The target is the exodeoxyribonuclease 7 small subunit from Chloroflexota.

Target sequence: MSENELGALSFEEIMDELEKSVSDLENGKLPLSKASEVYEKGMKLAEEASKRLSDTEIKITDIKKAFEEKIEISSQSENDLDI

Starting minibinder sequence: SLKYQGLMLFLAVVVSRQADREKNPKAKKLMKEIVDILFDAVKKDDPSKFEDVVEAIYSRLSKIYKIDPGLQDFIDDVKMLIDFYIEIVKNN

The two are predicted to dock like this:
Amino acid sequence: MSENELGALSFEEIMDELEKSVSDLENGKLPLSKASEVYEKGMKLAEEASKRLSDTEIKITDIKKAFEEKIEISSQSENDLDI
Amino acid sequence: SLKYQGLMLFLAVVVSRQADREKNPKAKKLMKEIVDILFDAVKKDDPSKFEDVVEAIYSRLSKIYKIDPGLQDFIDDVKMLIDFYIEIVKNN
């Protein structure tokens, strides 16, 4: 993915691509050499995301809250599975 | 300090995804603590605190490993991202 293509993505699209890169790594589908490529791509996406935080006044607390809500929902769903 | 914030955000995604699926409440709590540390680091954007942040993360990863050694791949992923960042800043 070129730098011009990254510049065309919204912050949310960049974060989605970063999460996809992490998912590919976690699934263990990749040989070691390909895992290095996933790390390099992920860092490039994360750097672009950080640039957008500076440029667009995106609030870190809103991003943190979204991740925290996902984590808390999964904890509560374990308790809610028994009917 | 885009590289510093970038690392911390990348790590936050990695750890948050693992915490989301973790069923052991002790390990999950430690992962949430790491996520809190990481988002605080993004907000403060202070690379002079890098070693303190890494130490706080590694202390918690050590406790996570004692709880469940099967999380070694996750722990290795976190460490590799930190090592990659160190390599980049050494070359600049």

All structures and binding outcomes described here are computational predictions, and none has been measured.

Round 1 introduces p.Phe39Tyr in the binder's second helix, where phenylalanine rests against target Ile60, Ile63, Lys64 and Phe67. Bearing this replacement, the binder is predicted to bind less strongly, and the starting design remains the incumbent, the best design so far. The variant cannot be placed reliably on the target, but the added hydroxyl is plausibly costly to bury in such a hydrophobic patch.

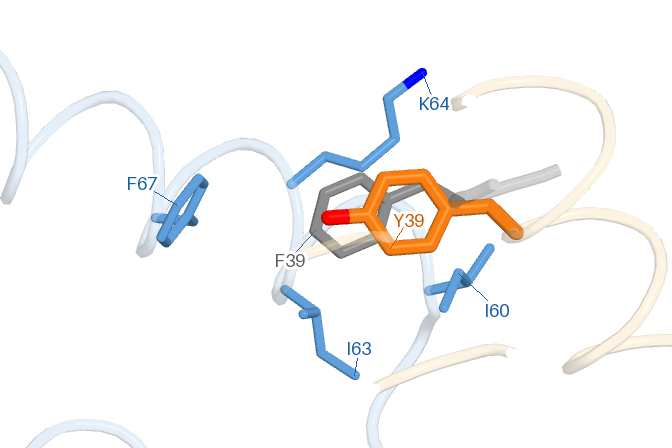
The p.Phe39Tyr site, with the old side chain in gray, the new one in orange, and target Ile60, Ile63, Lys64 and Phe67 in blue. In every panel, a dashed line is a polar contact in that particular model; the text goes by what most predictions agree on, which may be fewer bonds.

In round 2, p.Lys23Met alters a binder loop residue that lies against target Glu78. It would seem that this leaves predicted affinity where it was, and lysine is retained. Methionine finds no lasting partner, which suggests that the contact with Glu78 contributes little.

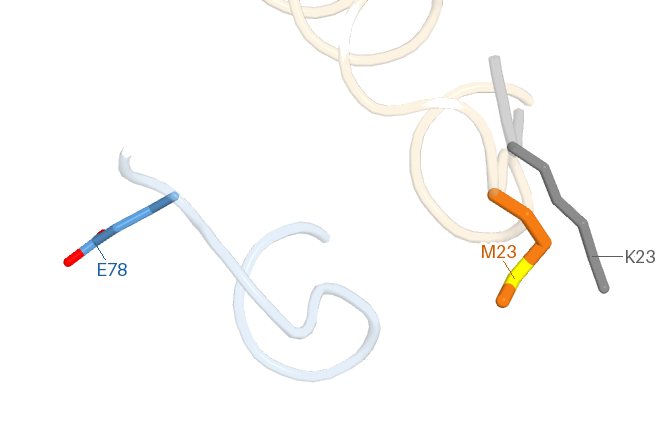
The p.Lys23Met site beside target Glu78.

Round 3 tests p.Asp76Asn in the binder's fourth helix, at a position with no consistent target contact. In silico, the variant's affinity is on par with the incumbent's, and it is set aside. Asparagine also stays clear of the target, so the charge here appears unimportant to the interface.

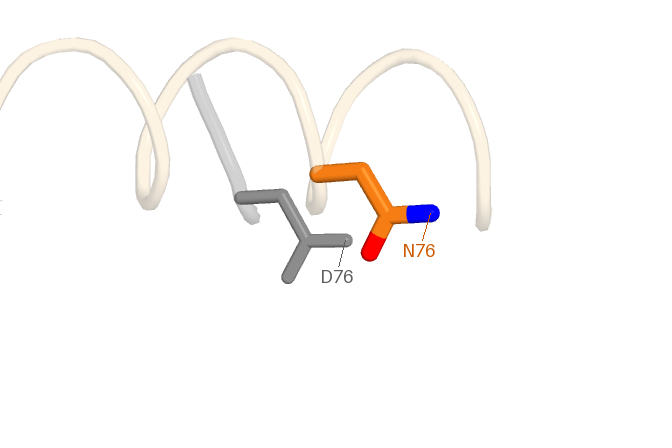
The p.Asp76Asn site, with no target residue near enough to be drawn.

Round 4 makes p.Arg21Leu in the binder's first helix, where arginine forms a salt bridge with target Glu26. Predicted binding deteriorates versus the incumbent, so arginine stays. The modelled complex is too uncertain to show new contacts, but leucine cannot pair with a carboxylate, and losing that pairing is the likely cost.

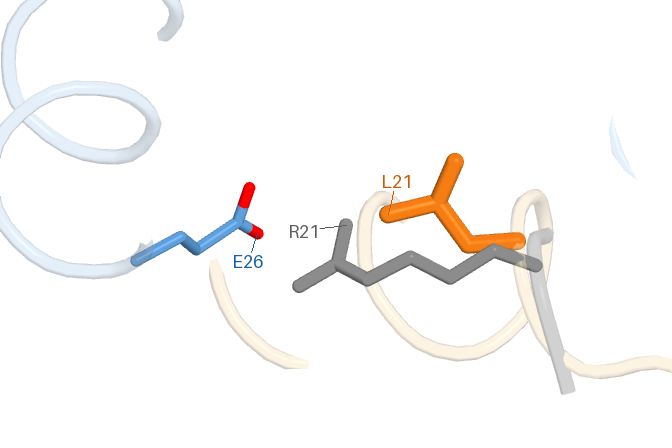
The p.Arg21Leu site beside target Glu26.

In round 5, p.Met80Leu changes a fourth-helix residue that only grazes target Tyr39. With this replacement, the binder is expected to bind with unchanged strength, and the incumbent stands. Leucine makes no persistent contact, and there was presumably little to lose.

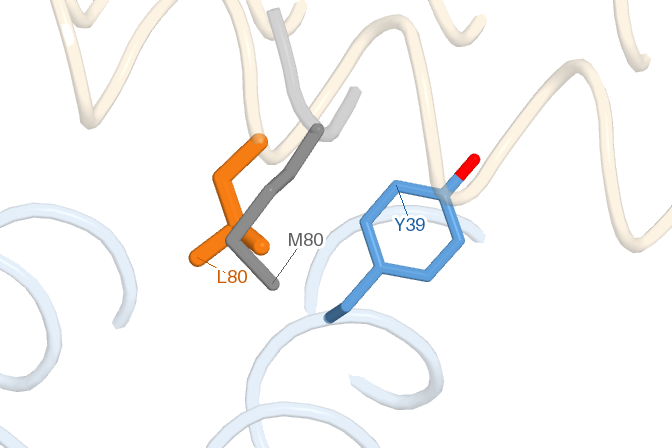
The p.Met80Leu site with target Tyr39.

Round 6 brings p.Lys32Ile to the second helix, where lysine leans on target Ile71 and forms a salt bridge with target Glu72. Computed affinity appears to stay where it was, and the replacement is not kept. Isoleucine preserves the Ile71 contact without the salt bridge, while binder Gln5 gains contact with target Ser50. The ion pair may be worth little, or its loss may be offset by packing.

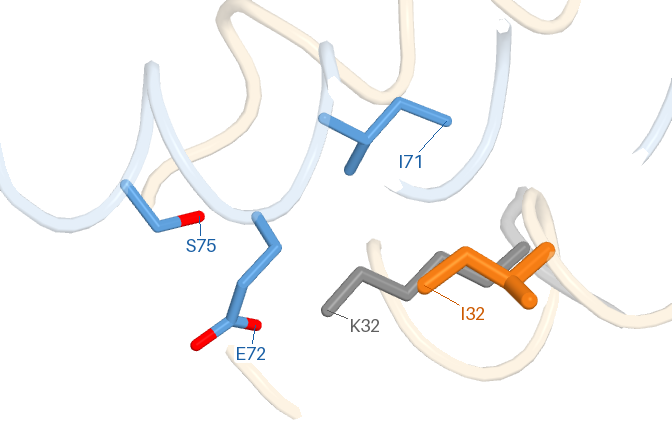
The p.Lys32Ile site with target Ile71, Glu72 and Ser75.

Round 7 tests p.Val42Ile, further along the second helix, where valine touches target Ile60. In silico, affinity improves, and the variant becomes the incumbent. Isoleucine meets the same target residue, so no new partner explains the gain; its extra carbon probably fills the space against Ile60 more fully.

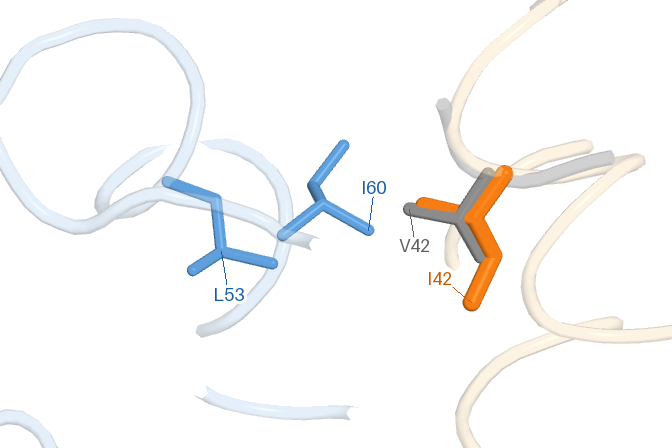
The p.Val42Ile site with target Leu53 and Ile60.

In round 8, p.Asp77Ile replaces a fourth-helix aspartate that lightly brushes target Leu25, Glu26 and Tyr39. Predicted binding improves over the incumbent, and the replacement is carried forward. Isoleucine settles against target Leu25 and Glu26. Nearby, binder Met80 shifts from target Tyr39 to Leu25 and Ala35, and binder Phe84 loses target Glu40 and Met43. The gain plausibly comes from removing a negative charge near Glu26 while giving Leu25 a hydrophobic partner.

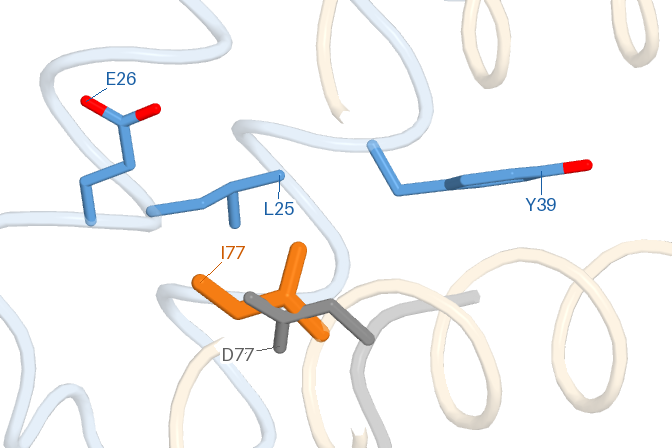
The p.Asp77Ile site with target Leu25, Glu26 and Tyr39.

Round 9 introduces p.Leu2Lys in the binder's N-terminal loop, where leucine lies on target Ser50 and Lys51. Bearing this replacement, the binder is predicted to bind less strongly, and leucine stays. The new lysine touches only Lys51, and bringing two positive charges together may account for the decline.

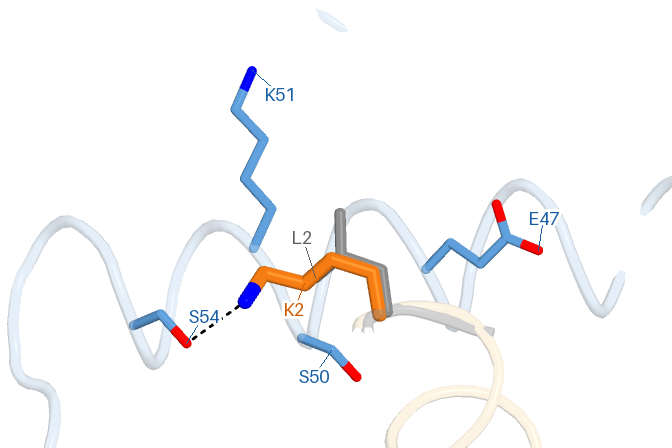
The p.Leu2Lys site with target Glu47, Ser50, Lys51 and Ser54.

Round 10 makes p.Val13Met in the first helix, where valine sits among target Leu18, Glu19, Val22 and Phe67. It would seem that modelled affinity is left where it was, so the incumbent is unchanged. Methionine meets the same residues, suggesting that the site accommodates a longer, flexible side chain without rewarding it.

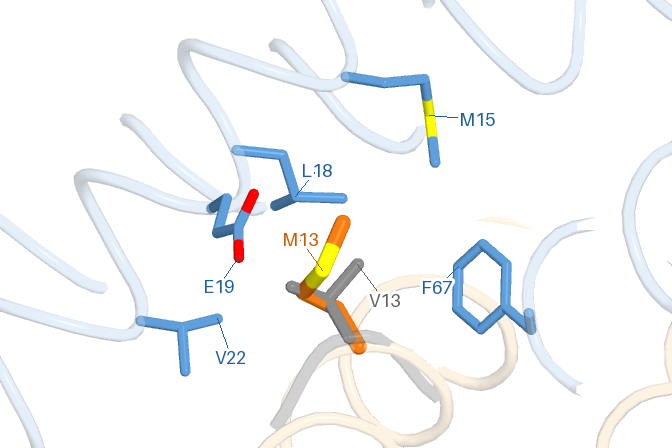
The p.Val13Met site with target Met15, Leu18, Glu19, Val22 and Phe67.

In round 11, p.Tyr85Thr replaces a fourth-helix tyrosine joined to target Tyr39 by a hydrogen bond involving the backbone. In silico, affinity declines sharply relative to the incumbent, and the variant is discarded. No dependable binding geometry emerges, leaving the cause uncertain. Threonine is much smaller and less suited to helices, so it may fail to support this part of the binder against the target.

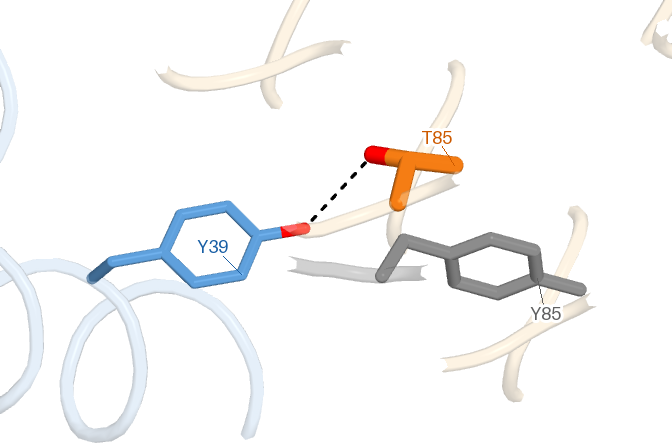
The p.Tyr85Thr site beside target Tyr39.

Round 12 tests p.Gln5Leu in the first helix, where glutamine makes only glancing contact with target Ser50 and Ser54. Predicted binding deteriorates versus the incumbent, and glutamine is retained. The leucine variant has a backbone hydrogen bond from this position to target Ser50, but binder Leu7 loses its contact with target Met43. A hydrophobic side chain may suit these serines poorly and nudge the helix out of place.

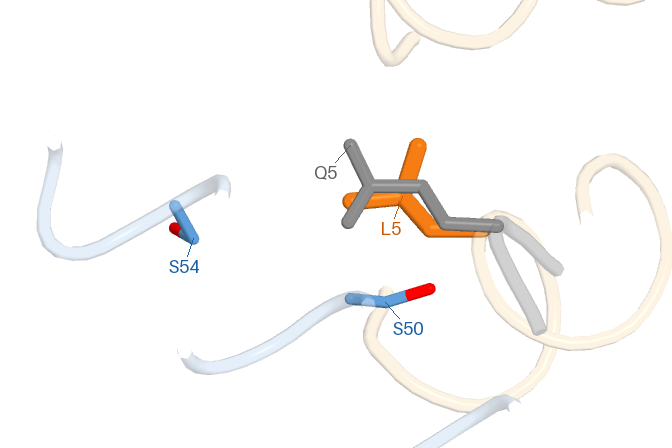
The p.Gln5Leu site with target Ser50 and Ser54.

Round 13 makes p.Gly6Ala at the next binder position, which lies just within reach of target Met43, Ala46, Glu47 and Ser50. With alanine, the binder is expected to bind with unchanged strength, and glycine stays. The methyl group nestles against Met43, Ala46 and Glu47, while binder Lys28 loses a hydrogen bond to target Ser74. There appears to be room for a methyl, though no net benefit.

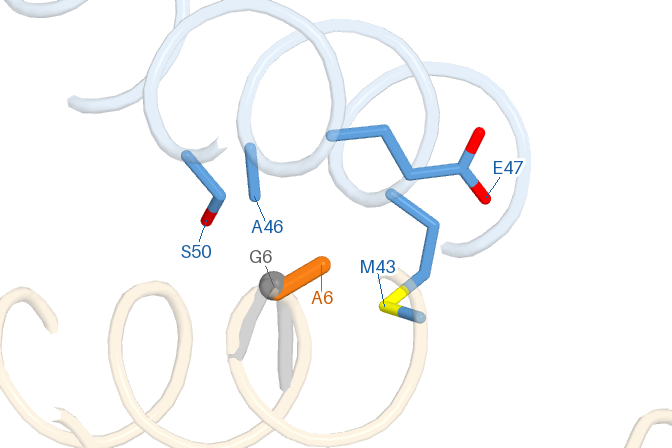
The p.Gly6Ala site with target Met43, Ala46, Glu47 and Ser50.

In round 14, p.Ile88Asp replaces a fourth-helix isoleucine resting on target Tyr39. This appears to leave predicted affinity higher, and the variant becomes the incumbent. Aspartate keeps the contact and adds a hydrogen bond to Tyr39, a likely source of the gain because a carboxylate pairs well with a tyrosine hydroxyl. Other shifts may contribute: binder Lys3, Leu81 and Tyr85 gain packing against target Glu47, Leu25 and Tyr39, respectively. Meanwhile, binder Tyr85 and Lys28 lose their hydrogen bonds to target Tyr39 and Ser74, and binder Met80 leaves target Leu25.

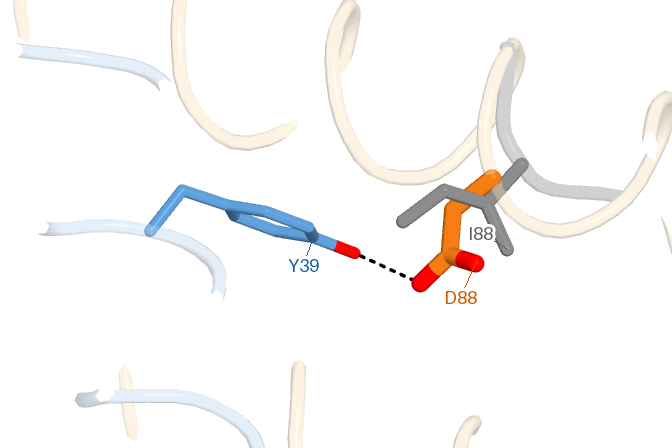
The p.Ile88Asp site beside target Tyr39.

Round 15 introduces p.Gly6Met at the binder glycine that skims target Met43, Ala46, Glu47 and Ser50. In silico, affinity falls far below the incumbent's, and the replacement is rejected. Methionine touches the same residues as alanine, but binder Leu2 loses target Ser50 and Lys51, and binder Lys3 no longer rests on target Glu47. Since alanine is tolerated, the likely problem is bulk, which may lever the binder's N-terminus away.

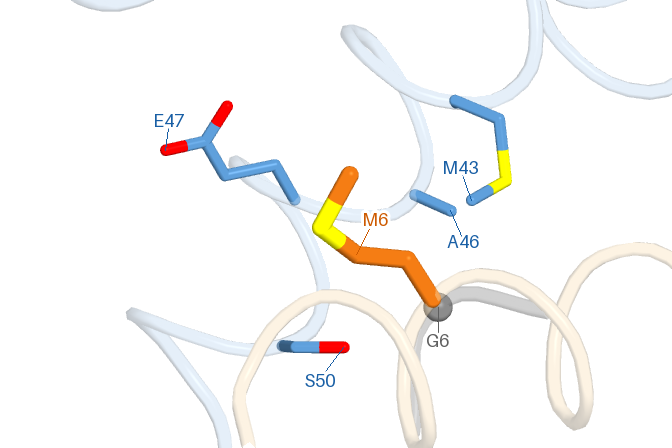
The p.Gly6Met site with target Met43, Ala46, Glu47 and Ser50.

Round 16 reverses a charge with p.Lys43Glu, at a second-helix position in marginal contact with target Ile60. Predicted binding holds steady versus the incumbent, which is kept. Glutamate is equally peripheral, and binder Leu2 loses contact with target Glu47. Charge seems to matter little at this edge of the interface.

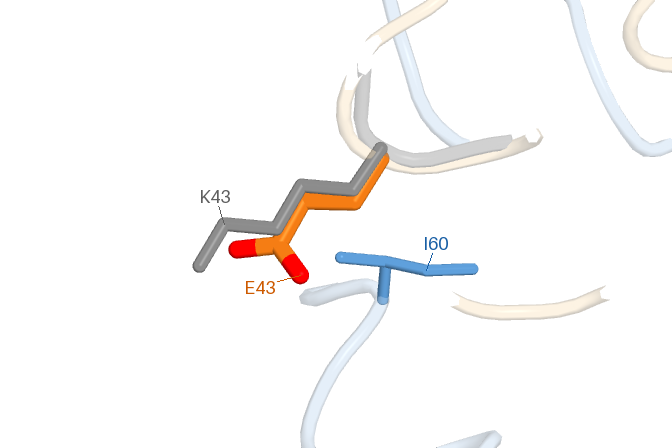
The p.Lys43Glu site beside target Ile60.

In round 17, p.Leu2Gln replaces the loop leucine, which now spans target Glu47, Ser50 and Lys51. Bearing glutamine, the binder is predicted to bind about as strongly, and the incumbent stands. Glutamine touches only Lys51, while binder Met80 regains target Leu25. Lysine is left with the same lone partner in round 9 and fares worse, which points to its charge as the probable liability.

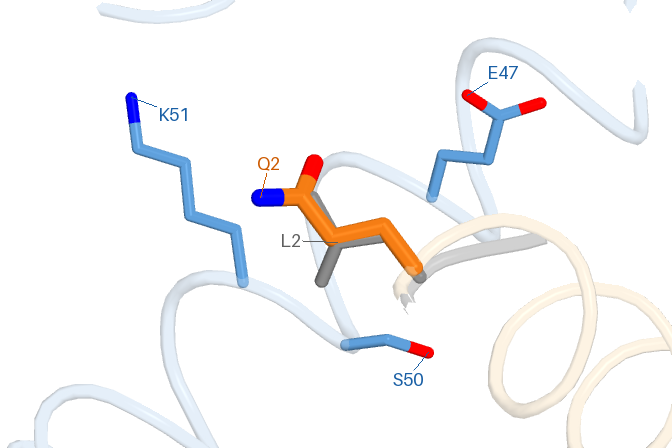
The p.Leu2Gln site with target Glu47, Ser50 and Lys51.

Round 18 combines p.Leu2Tyr and p.Asp20Val. Binder Leu2 contacts target Glu47, Ser50 and Lys51, while Asp20, in the binder's first helix, touches target Lys70 and makes side-chain and backbone hydrogen bonds to target Ser74. It would seem that the pair leaves predicted affinity higher, and both are carried forward. Tyrosine keeps leucine's partners and also reaches target Ser54. Valine lies against target Lys70, Ile71 and Ser74, retaining only the backbone hydrogen bond.

Elsewhere, binder Lys3 gains contact with target Met43 but loses its salt bridge to Glu47, binder Lys23 meets target Glu78, and binder Lys28 again bonds to target Ser74. Broader packing at either replaced position could explain the gain, but neither replacement is tested alone, so neither can be given the credit.

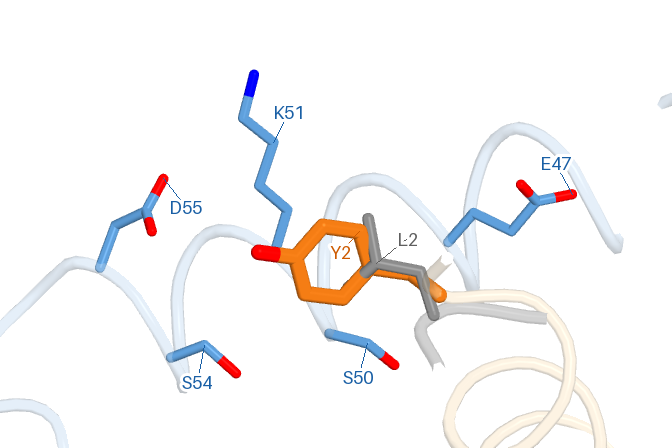
The p.Leu2Tyr site with target Glu47, Ser50, Lys51, Ser54 and Asp55.

Round 19 tests p.Ser16Val in the first helix, where serine abuts target Phe67. In silico, affinity is on par with the incumbent's, and serine is retained. Valine contacts target Ile71 as well as Phe67, and binder Arg17 gains target Glu19, but binder Val13 loses Phe67. Packing seems to be redistributed with no net gain.

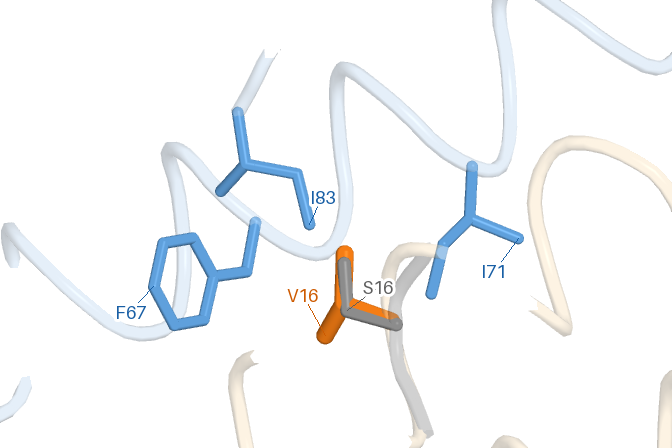
The p.Ser16Val site with target Phe67, Ile71 and Ile83.

The best design overall is the incumbent from round 18, which carries p.Leu2Tyr, p.Asp20Val, p.Val42Ile, p.Asp77Ile and p.Ile88Asp. It is predicted to bind far better than the starting design, through a confidently modelled interface.

Final sequence: SYKYQGLMLFLAVVVSRQAVREKNPKAKKLMKEIVDILFDAIKKDDPSKFEDVVEAIYSRLSKIYKIDPGLQDFIDIVKMLIDFYIEDVKNN

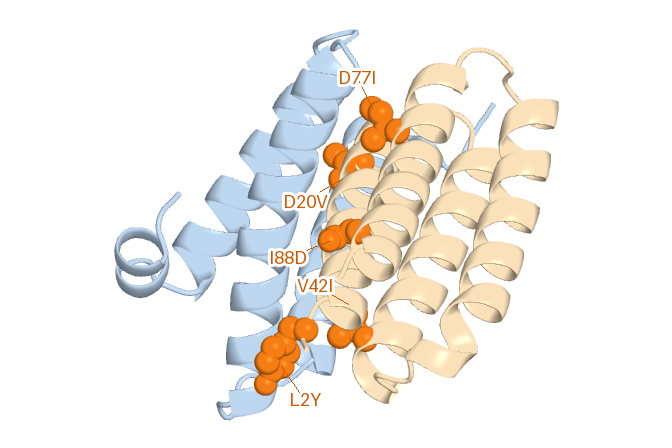
The whole final complex, with the target in pale blue, the binder in pale orange, and side chains that differ from the start as orange spheres.

Against this target, the predictions favor a hydrophobic binder face bordered by well-matched polar groups. In the first helix, binder Phe10 and Val13 cover the region around target Leu18 and Val22, although Phe10 is never varied. Binder Arg17 and Arg21 pair with target Glu26. In the second helix, the predictions favor phenylalanine at position 39 against target Ile63, Lys64 and Phe67, and isoleucine at 42 against target Ile60. In the fourth, they favor isoleucine at 77 beside target Leu25, tyrosine retained at 85, and an aspartate at 88 that can hydrogen bond to target Tyr39. Binder Tyr2 and Val20 are favored as a pair, and position 6 is best kept small, as glycine or alanine.

The predictions disfavor a long side chain at binder position 6, lysine at 2, leucine at 5 or 21, an added hydroxyl at 39, aspartate at 77 and threonine at 85. They are indifferent to the replacements tried at binder positions 13, 16, 23, 32, 43, 76 and 80. Added hydrophobicity appears most useful where it meets a hydrophobic target residue with room to spare and displaces no useful polar interaction.